Scientist: The target is the protein-export protein SecB from Rhodospirillales, possibly a single domain of it: MPSLGGGPTTPEPVLPPLVLSTQYVRDLSFRVPGAPGVYAMQPLQPHVTVQLDVQARQAQENHPVFEVALLIKCSATTHRPAEGQEPPQTAFLLELAYCGIFTLQNVMQAAVEPLLLAECPRLLFPFARSVLADITREAGFPPVMLQPIDFVAMLQTRKLAQGTTAPAPDSQPEQDTGAAAPS

The starting antibody Fv, numbered sequentially along its heavy chain (HC) and light chain (LC), is: VH: EVQLLESGGGLVQPGGSLRLSCAASGFTFDDFIMSWVRQAPGKGLEWVSSISEDGSSTYYADSVKGRFTISRDNSKNTLYLQMNSLRAEDTAVYYCARRDGGWIFDKKDEPVWGQGTTVTVSS VL: QAVLTQPASLSASPGASASLTCTLRSGISLGGTSFYWYQQKPGSPPQYLLRYNSDYFKQQGSGVPSRFSGSKDASANAGILLISGLQSEDEADYYCMIRDNGRWVFGGGTKLTVL

This is the structural model for those sequences.
């Protein structure tokens, strides 16, 4: 029997620092402005650019319960812009807000931001990636398959660009075909 | 630009009624809780009423409960305050306010207030 | 038993700091409370300054100088608005506010005089 210096036989259970209670698609928009003509493209392989952002808001007043949103915008064009070519046409546009409700438990203040803006979106990302792939596939395109994303690196890049306050969602790093942020 | 523009204030006799309107622009109106706040001449700020994003929950200060009704029309981006059984102590500037959205790391997420509309209750 | 109590007035010299308090009624948890701060000059609507719950749950209003900051004093059960490097234009009324569900509660306001 190791030490009984703390006394009682049954300490309280250690609570996990982060509890996900529910997850959902808050907003989804998908459009194919060039239909039906865009589907004659040979091969049917649009050039996809992906923009990502993460936002958090308090879901319950005066409680450590938050909605974390993983915001994804995909713009797809018929070809990559190049000198001497006609401007590309839009193949499809996709916007997704994929969310989870998270509770923080016994978390140091310094850990709150990286938990909400890096760990939470990391947990949501596989589901958001699946939604993107499913929708683009059902729309008759090759599915968009996002690369893994280093949300810690993404958060750090934002903080350097924005100073002391939370970064604005605009002007996010551009991704070409579902590439992840550097890890 | 986020803007809130109040209207409908004026002079009214005690016991009368008045309806205030607040036209919202520059943001997605139905994402935000909206409120009315008033300030009597020479006095501090007093919260009057709030309404949830979809209008399903309403909240009132005790001083106005039963006499004032808050409502919203999300299709018109407009907040309303119906004021009945007005009293002299209801004389104030009435401000329309958008609550912050609770986006705790968003530099742009802040409360927004209108310029106010004046209500005077006197005989 | 007001929910929020602010001193009615406060004076400070130009270039000094002013510490404006907003005391919670006993029984309300300081740690869970977000304090909102507003500045109001005569004849004008209130202007949002900042909100503060913790160093990790705070937000500075657009265009508000960094010399305005929020904090909490656990021993006084109070939110604090600190204004450093006082300027004559900082002379104004200052209100704190908290939310409880859909309800808002304002303090009585503090008139700051810069002498």
């Amino acid at each position: 029997m190791p030490s009984l210096g703390g006394g009682p036989t049954t300490p309280e259970p250690v609570l996990p620092p982060l509890v996900l209670s529910t997850q959902y698609v808050r907003d989804l928009s998908f459009r194919v402005p060039g239909a039906p003509g865009v589907y004659a493209m040979q091969p049917l392989q649009p050039h996809v650019t992906v923009q990502l952002d993460v936002q958090a808001r308090q879901a319950q007043e005066n409680h450590p319960v938050f909605e974390v949103a993983l915001l994804i915008k995909c713009s797809a064009t018929t070809h990559r812009p190049a000198e001497g070519q006609e401007p590309p046409q839009t193949a499809f546009l996709l916007e997704l807000a994929y969310c989870g409700i998270f509770t923080l438990q016994n978390v140091m203040q310094a850990a709150v931001e990286p938990l909400l803006l890096a760990e939470c979106p990391r947990l949501l990302f596989p589901f958001a990636r699946s939604v993107l792939a499913d929708i683009t596939r059902e729309a008759g395109f090759p599915p968009v398959m996002l690369q893994p994303i280093d949300f810690v690196a993404m958060l750090q890049t934002r903080k350097l660009a924005q100073g002391t306050t939370a970064p604005a969602p605009d002007s996010q790093p551009e991704q070409d075909t579902g590439a992840a942020a550097p890890s | 630009e986020v803007q809130l523009l109040e209207s409908g204030g004026g002079l009214v006799q005690p016991g009368g009624s008045l309806r205030l309107s607040c036209a919202a622009s520059g943001f997605t109106f139905d994402d935000f809780i909206m409120s009315w706040v008033r300030q009597a001449p020479g006095k501090g700020l007093e919260w009057v009423s709030s309404i949830s994003e979809d209008g399903s929950s309403t909240y009132y200060a005790d001083s106005v409960k039963g006499r004032f009704t808050i409502s919203r029309d999300n299709s018109k981006n407009t907040l309303y305050l119906q004021m009945n059984s007005l009293r002299a102590e209801d004389t104030a500037v009435y401000y329309c306010a958008r609550r912050d959205g609770g986006w705790i790391f968003d530099k742009k997420d802040e409360p927004v207030w209108g310029q106010g509309t004046t209500v005077t209750v006197s005989s | 038993q007001a929910v929020l109590t602010q001193p009615a007035s406060l004076s400070a010299s130009p270039g000094a700091s002013a510490s404006l308090t907003c005391t919670l009624r006993s029984g309300i948890s300081l740690g869970g409370t977000s304090f909102y701060w507003y500045q109001q000059k005569p004849g004008s609507p209130p202007q949002y300054l900042l909100r503060y719950n913790s160093d990790y749950f705070k937000q500075q209003g657009s265009g508000v100088p960094s010399r305005f900051s929020g904090s909490k004093d656990a021993s006084a059960n109070a939110g604090i608005l600190l204004i450093s490097g006082l300027q004559s234009e900082d002379e104004a009324d200052y209100y704190c506010m908290i939310r409880d569900n859909g309800r808002w509660v304002f303090g009585g306001g503090t008139k700051l005089t810069v002498l």

Every structure and binding outcome here comes from prediction, and none from measurement.

What does lysine in place of HC Asp106 do?

Colleague: It comes out behind in the prediction, so the starting design remains our template. Asp106, in CDR-H3, has no lasting contact with the target, yet with lysine the antibody cannot be placed reliably. The charge reversal may disturb the loop, but the contacts offer no explanation.

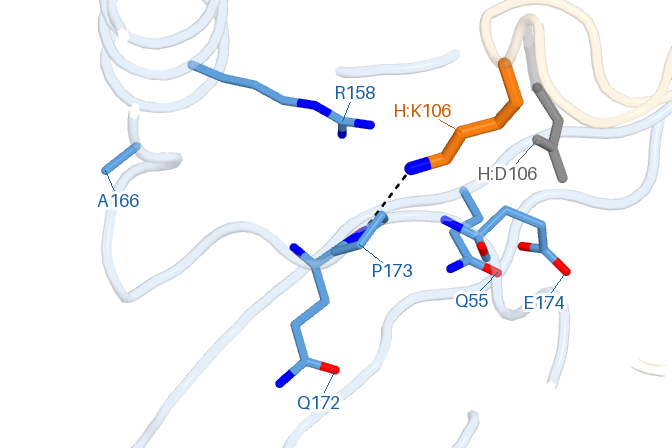
Lysine (orange) in place of HC Asp106 (gray), with target residues in blue, including Gln55, Arg158 and Glu174. The close-ups each come from a single predicted structure, whose polar contacts are dashed; some don't hold up in repeat predictions, and the text doesn't count them.

Scientist: And isoleucine in place of HC Phe105?

Colleague: That also scores below the template. The phenylalanine rests against target Ala56 and the helix residues Glu113, Leu116 and Leu117, whereas isoleucine leaves the binding position uncertain. This largely hydrophobic patch may need a broad ring that a shorter, branched side chain cannot imitate.

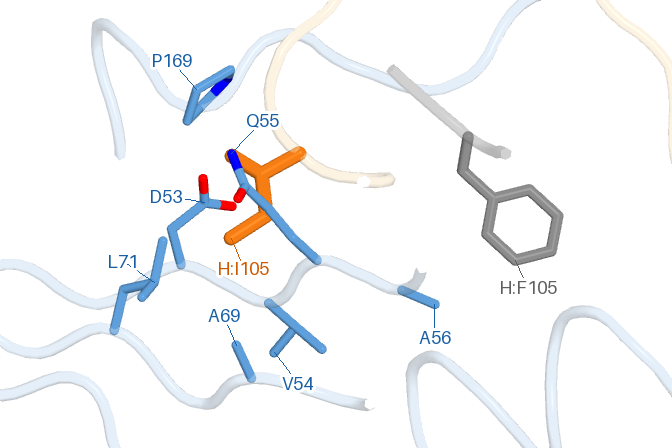
Isoleucine in place of HC Phe105, laid onto the earlier pose, with target residues including Val54, Ala56 and Leu71.

Scientist: What about isoleucine in place of LC Thr33?

Colleague: Computed binding goes up, and this candidate becomes the template. The threonine in CDR-L1 only grazes Asn62 on a target loop, while isoleucine settles against it. Both side chains branch near the backbone, so the extra reach probably matters.

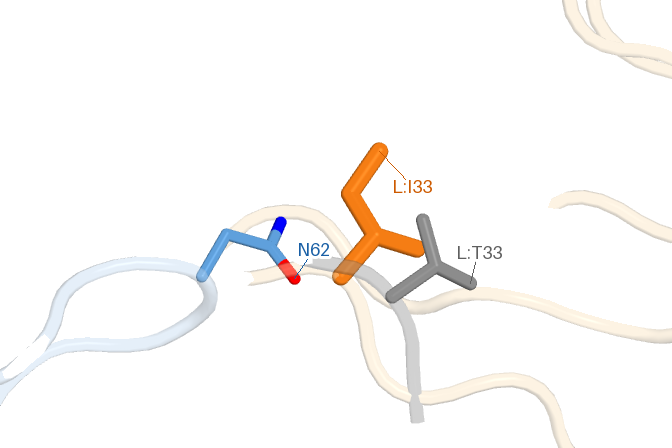
Isoleucine in place of LC Thr33, with target Asn62.

Scientist: How does phenylalanine in place of LC Tyr56 fare?

Colleague: It is predicted to be harmless but brings no gain, so tyrosine stays. Either ring in this CDR-L2 position lies against target Gln109 and Ala110, suggesting that the hydroxyl adds little in this template.

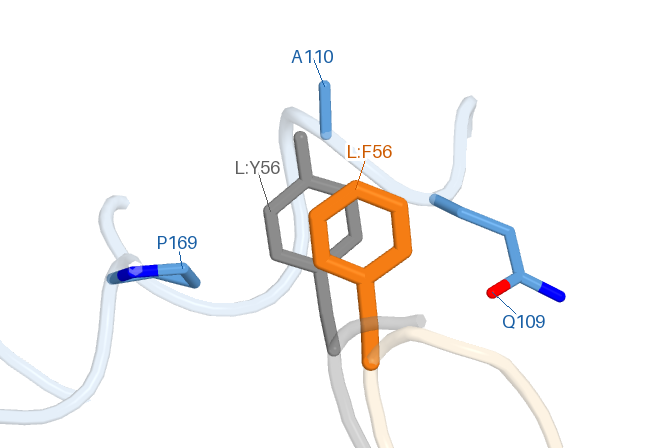
Phenylalanine in place of LC Tyr56, with target Gln109, Ala110 and Pro169.

Scientist: Suppose we combine tyrosine in place of HC Phe32 with glutamate in place of LC Asp100?

Colleague: The pair scores about level with the template, and neither is kept. Neither ring at HC position 32, in CDR-H1, engages the target consistently, and either acid in CDR-L3 just brushes target Asn62. These are conservative substitutions at the margins.

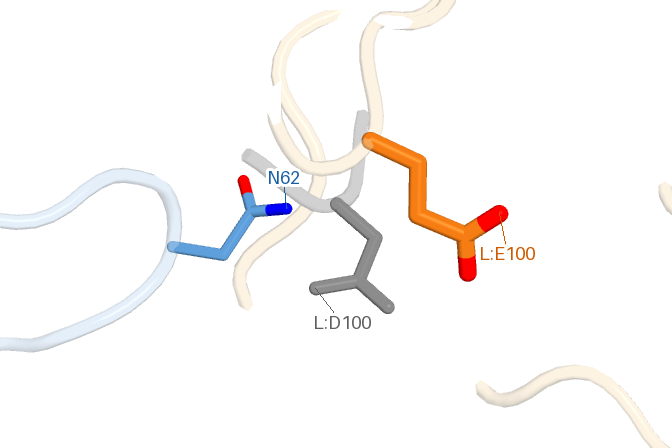
Glutamate in place of LC Asp100, with target Asn62.

Scientist: What happens with tyrosine in place of LC Gly32?

Colleague: It comes out ahead in the prediction and joins the template. Glycine, lacking a side chain, makes only glancing contact with target Gln58 and Asn62. Tyrosine spreads across the target loop at Asn62, His63 and Pro64. Aromatic rings sit well against histidine and proline, which plausibly explains the gain.

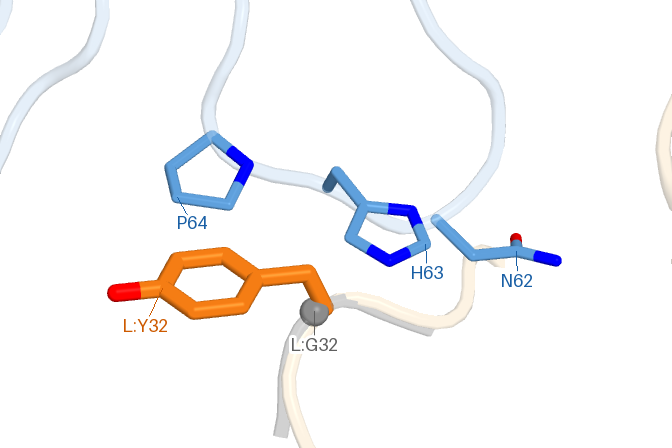
Tyrosine in place of LC Gly32, with target Asn62, His63 and Pro64.

Scientist: And aspartate in place of HC Glu53?

Colleague: Computed binding hardly moves, and the template keeps glutamate. This CDR-H2 residue only just reaches target Arg57, and the shorter acid loses that touch. Despite the opposite charges, the contact seems to be worth little.

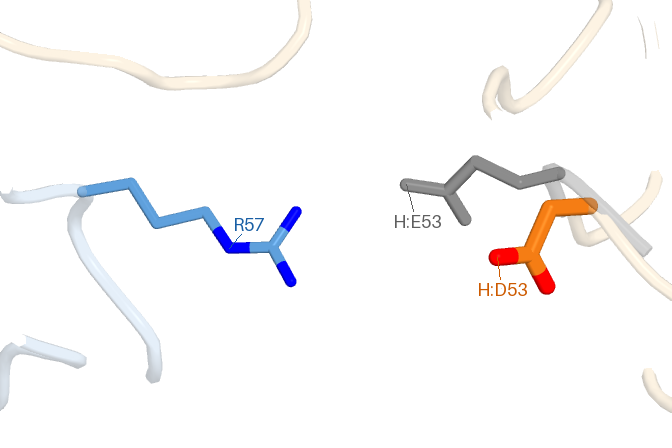
Aspartate in place of HC Glu53, with target Arg57.

Scientist: What does alanine in place of LC Ser54 do?

Colleague: It is predicted to be helpful and is carried forward. The serine in CDR-L2 hydrogen-bonds to target Gln109, which alanine merely skims. Meanwhile LC Tyr56 trades target Ala110 for Val112. Seating that ring on a larger hydrophobic side chain may outweigh the lost bond, especially as water can satisfy an exposed glutamine.

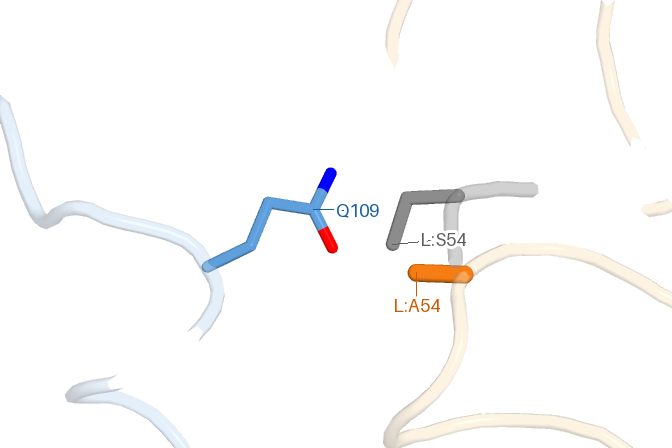
Alanine in place of LC Ser54, with target Gln109.

Scientist: How about leucine in place of LC Tyr56, together with asparagine in place of LC Asp100?

Colleague: That candidate scores below the template and is dropped. Tyrosine leans on target Val112, but leucine meets Glu113 instead, and LC Phe57 moves from target Gln58 to Phe66 and Val112. LC position 100 stays in faint contact with target Glu61 and Asn62. The rearrangement points toward the leucine, though the two substitutions cannot be separated.

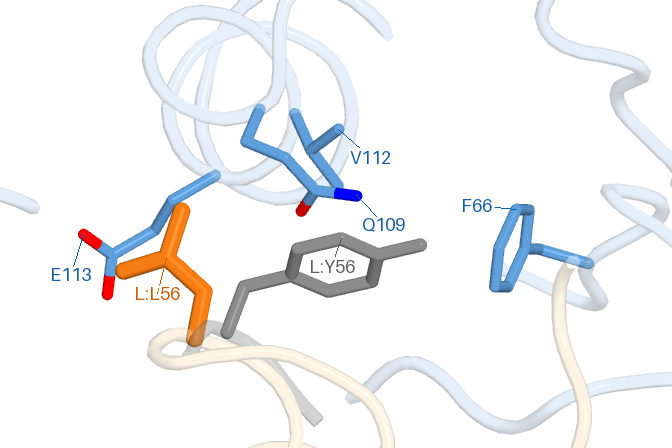
Leucine in place of LC Tyr56, with target Phe66, Gln109, Val112 and Glu113.

Scientist: And isoleucine in place of HC Gly102, with glycine in place of LC Arg99?

Colleague: Computed binding goes down, so the template stands. HC Gly102 forms a backbone-to-backbone hydrogen bond with Gln58 on a target strand, and isoleucine gives that up to lie against target Arg57. In CDR-L3, glycine loses the arginine's packing and salt bridge with target Glu61 but retains the backbone bond to Asn62. Either loss could be responsible.

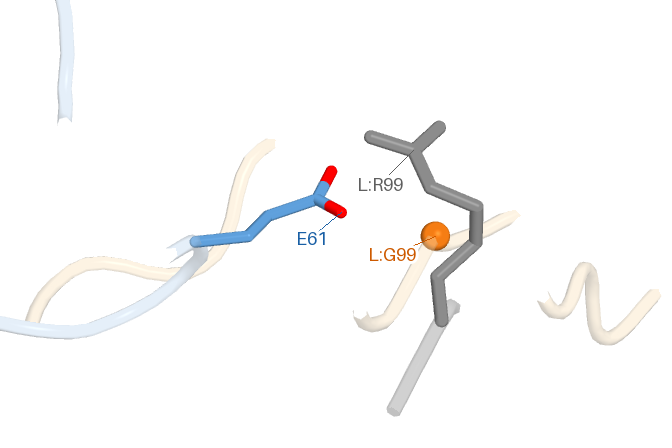
Glycine in place of LC Arg99, with target Glu61.

Scientist: What about lysine in place of LC Tyr32?

Colleague: It is predicted to be harmful, and tyrosine stays. Lysine reaches the same target residues, Asn62, His63 and Pro64, so the partners alone don't explain it. A flexible, charged chain presumably covers that loop less well than a broad, flat ring.

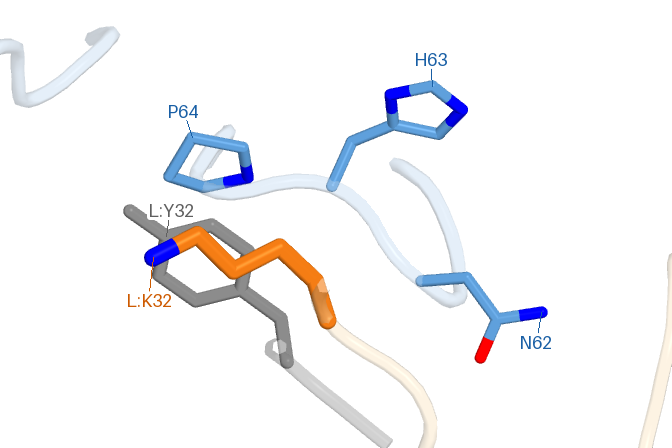
Lysine in place of LC Tyr32, with target Asn62, His63 and Pro64.

Scientist: How does phenylalanine in place of LC Arg99 compare?

Colleague: It comes out about even and is not adopted. The packing and salt bridge with target Glu61 disappear, while the backbone bond to Asn62 survives. The antibody also repositions, with HC Phe105 exchanging target Glu113 for Gln162. The bridge therefore looks dispensable, which casts suspicion on isoleucine at HC position 102 in the earlier pair without proving it responsible.

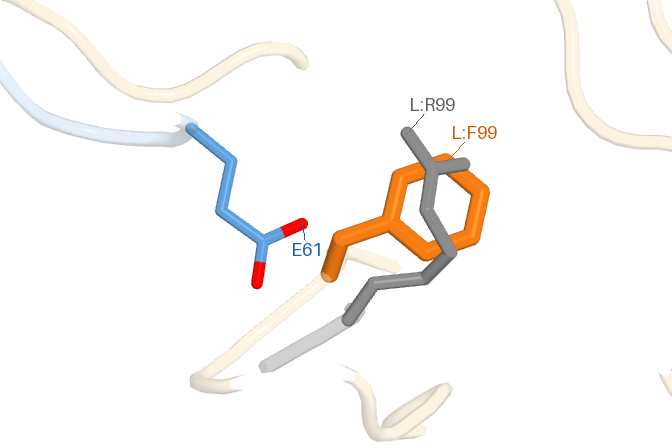
Phenylalanine in place of LC Arg99, with target Glu61.

Scientist: And lysine in place of LC Arg99?

Colleague: Predicted binding is essentially unchanged, so arginine remains. Lysine is also long and positive, and it reproduces the packing and salt bridge with target Glu61 as well as the backbone bond to Asn62.

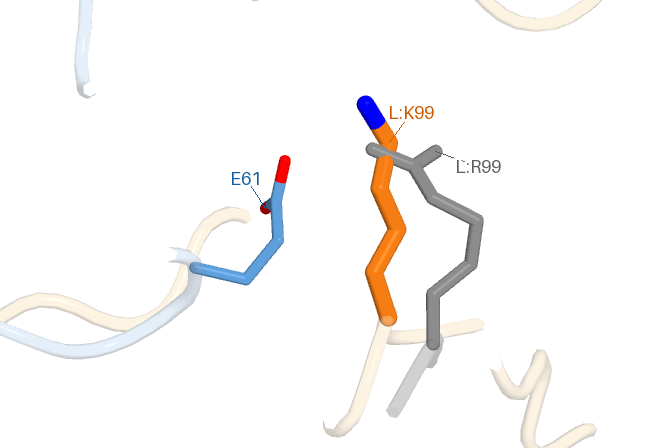
Lysine in place of LC Arg99, with target Glu61.

Scientist: What comes of alanine in place of HC Ile33, plus tyrosine in place of HC Phe105?

Colleague: This candidate scores above the template and replaces it. HC position 33, in CDR-H1, has no stable target contact before or after. At HC position 105, tyrosine keeps target Glu113 and Leu117, leaves Ala56 and Leu116, and reaches Arg158 and Gln162. It also hydrogen-bonds to Glu113. As the pose adjusts, LC Tyr56 gains a hydrogen bond to target Gln109. A hydroxyl-bearing ring seems suited to these more polar surroundings, but the alanine could contribute indirectly, so the credit belongs to the pair.

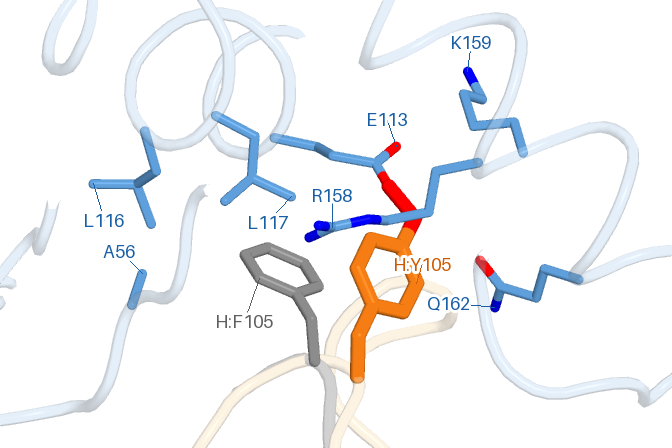
Tyrosine in place of HC Phe105, with target residues including Glu113, Leu117, Arg158 and Gln162.

Scientist: What does aspartate in place of LC Tyr56 do?

Colleague: It falls far behind in the prediction and is discarded. Tyrosine bonds to target Gln109 and covers Val112 and Glu113. Aspartate holds only Glu113, adding a hydrogen bond to its backbone. Uncovering the valine while bringing two negative charges together probably accounts for so large a drop.

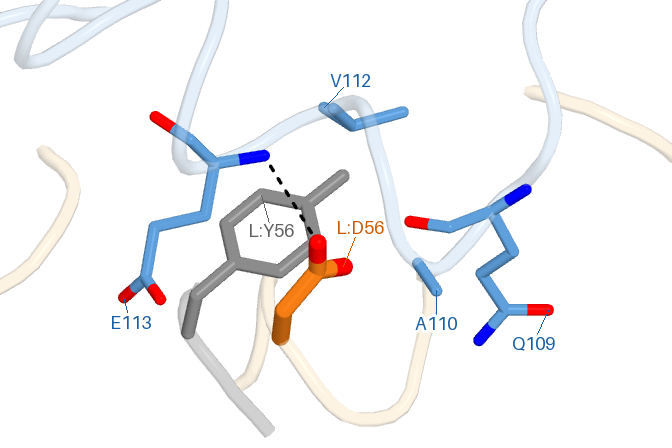
Aspartate in place of LC Tyr56, with target Gln109, Ala110, Val112 and Glu113.

Scientist: How about arginine in place of HC Trp103, along with histidine in place of LC Tyr32?

Colleague: Together they are predicted to be harmful, and neither is kept. Tryptophan lies along target Gln55, Ala56 and Arg57, which arginine scarcely reaches. Histidine retains target Asn62, His63 and Pro64, but loses Phe66 and a backbone hydrogen bond with Gln58. The antibody shifts too: HC Tyr105 leaves target Arg158 and Gln162, and LC Tyr56 rests on Gln109 without its hydrogen bond. Both large rings may matter, though their shares are unknown.

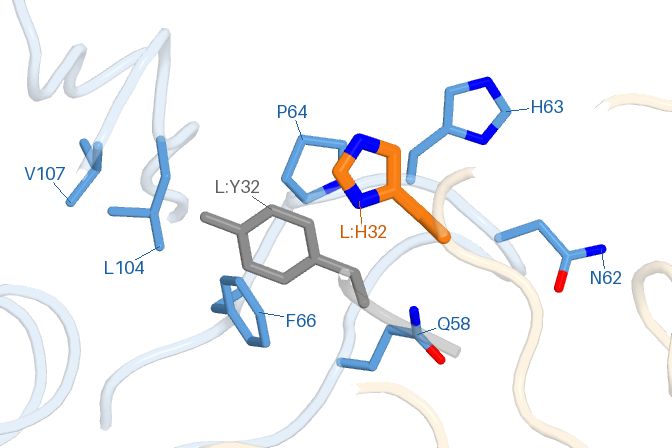
Histidine in place of LC Tyr32, with target residues including Gln58, Asn62, His63, Pro64 and Phe66.

Scientist: And threonine in place of LC Asn53?

Colleague: Computed binding goes down, so asparagine stays. Its light touch on target Gln58 vanishes, the pose moves, and HC Ile104 loses target Phe66. The cost may be indirect, with a branched side chain in CDR-L2 altering how CDR-H3 sits.

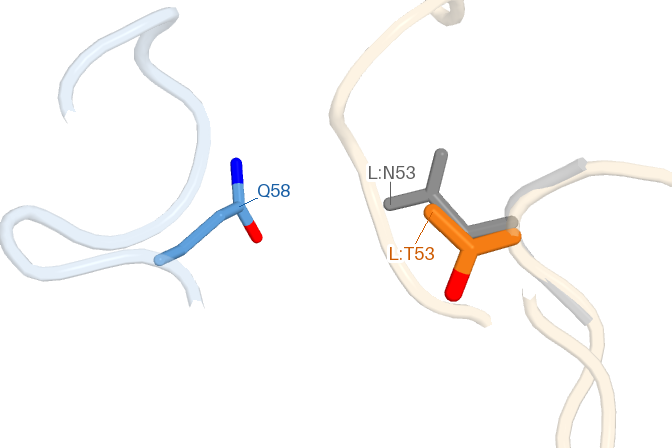
Threonine in place of LC Asn53, with target Gln58.

Scientist: Which candidate is best overall?

Colleague: The one with alanine in place of HC Ile33, tyrosine in place of HC Phe105, tyrosine in place of LC Gly32, isoleucine in place of LC Thr33 and alanine in place of LC Ser54. It comes out far ahead of the start in the prediction, with a confidently modelled interface.

Its sequence is: VH: EVQLLESGGGLVQPGGSLRLSCAASGFTFDDFAMSWVRQAPGKGLEWVSSISEDGSSTYYADSVKGRFTISRDNSKNTLYLQMNSLRAEDTAVYYCARRDGGWIYDKKDEPVWGQGTTVTVSS VL: QAVLTQPASLSASPGASASLTCTLRSGISLGYISFYWYQQKPGSPPQYLLRYNADYFKQQGSGVPSRFSGSKDASANAGILLISGLQSEDEADYYCMIRDNGRWVFGGGTKLTVL

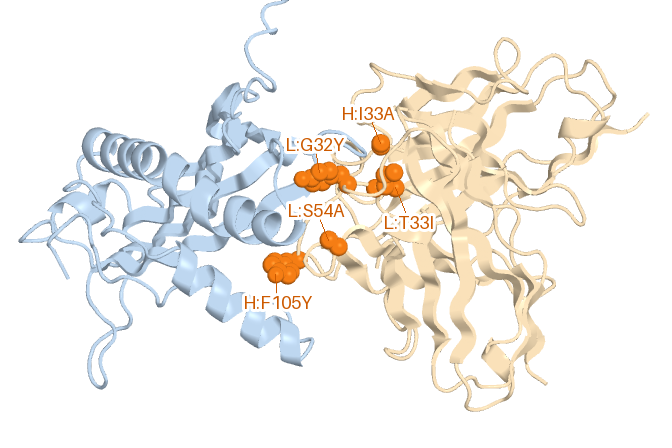
The whole final complex, with SecB pale blue, the antibody pale orange and side chains that differ from the start as orange spheres.

Scientist: So what does this target want from a binder?

Colleague: The predictions favor a CDR-H3 that pairs with the target strand, through backbone bonds from HC Gly102 to Gln58 and from HC Ile104 to Ala56. Large side chains surround that pairing: HC Trp103 along the strand, HC Ile104 on target Phe66, and an aromatic at HC position 105 against the helices, tyrosine in the best candidate.

On the LC, they favor tyrosine at position 32 and isoleucine at 33 against the target loop around Asn62, a small alanine at 54, and an aromatic at 56 near target Gln109 and Val112. HC Arg99 and LC Arg99 both form salt bridges with target Glu61, although the LC position also tolerates lysine or phenylalanine.

They argue against trading the interface rings for aliphatic or charged side chains, above all aspartate at LC position 56, and more tentatively against bulk at HC position 102. Lysine at HC position 106 and threonine at LC position 53 are also best avoided, since computed binding falls even though the residues they replace make little or no direct contact.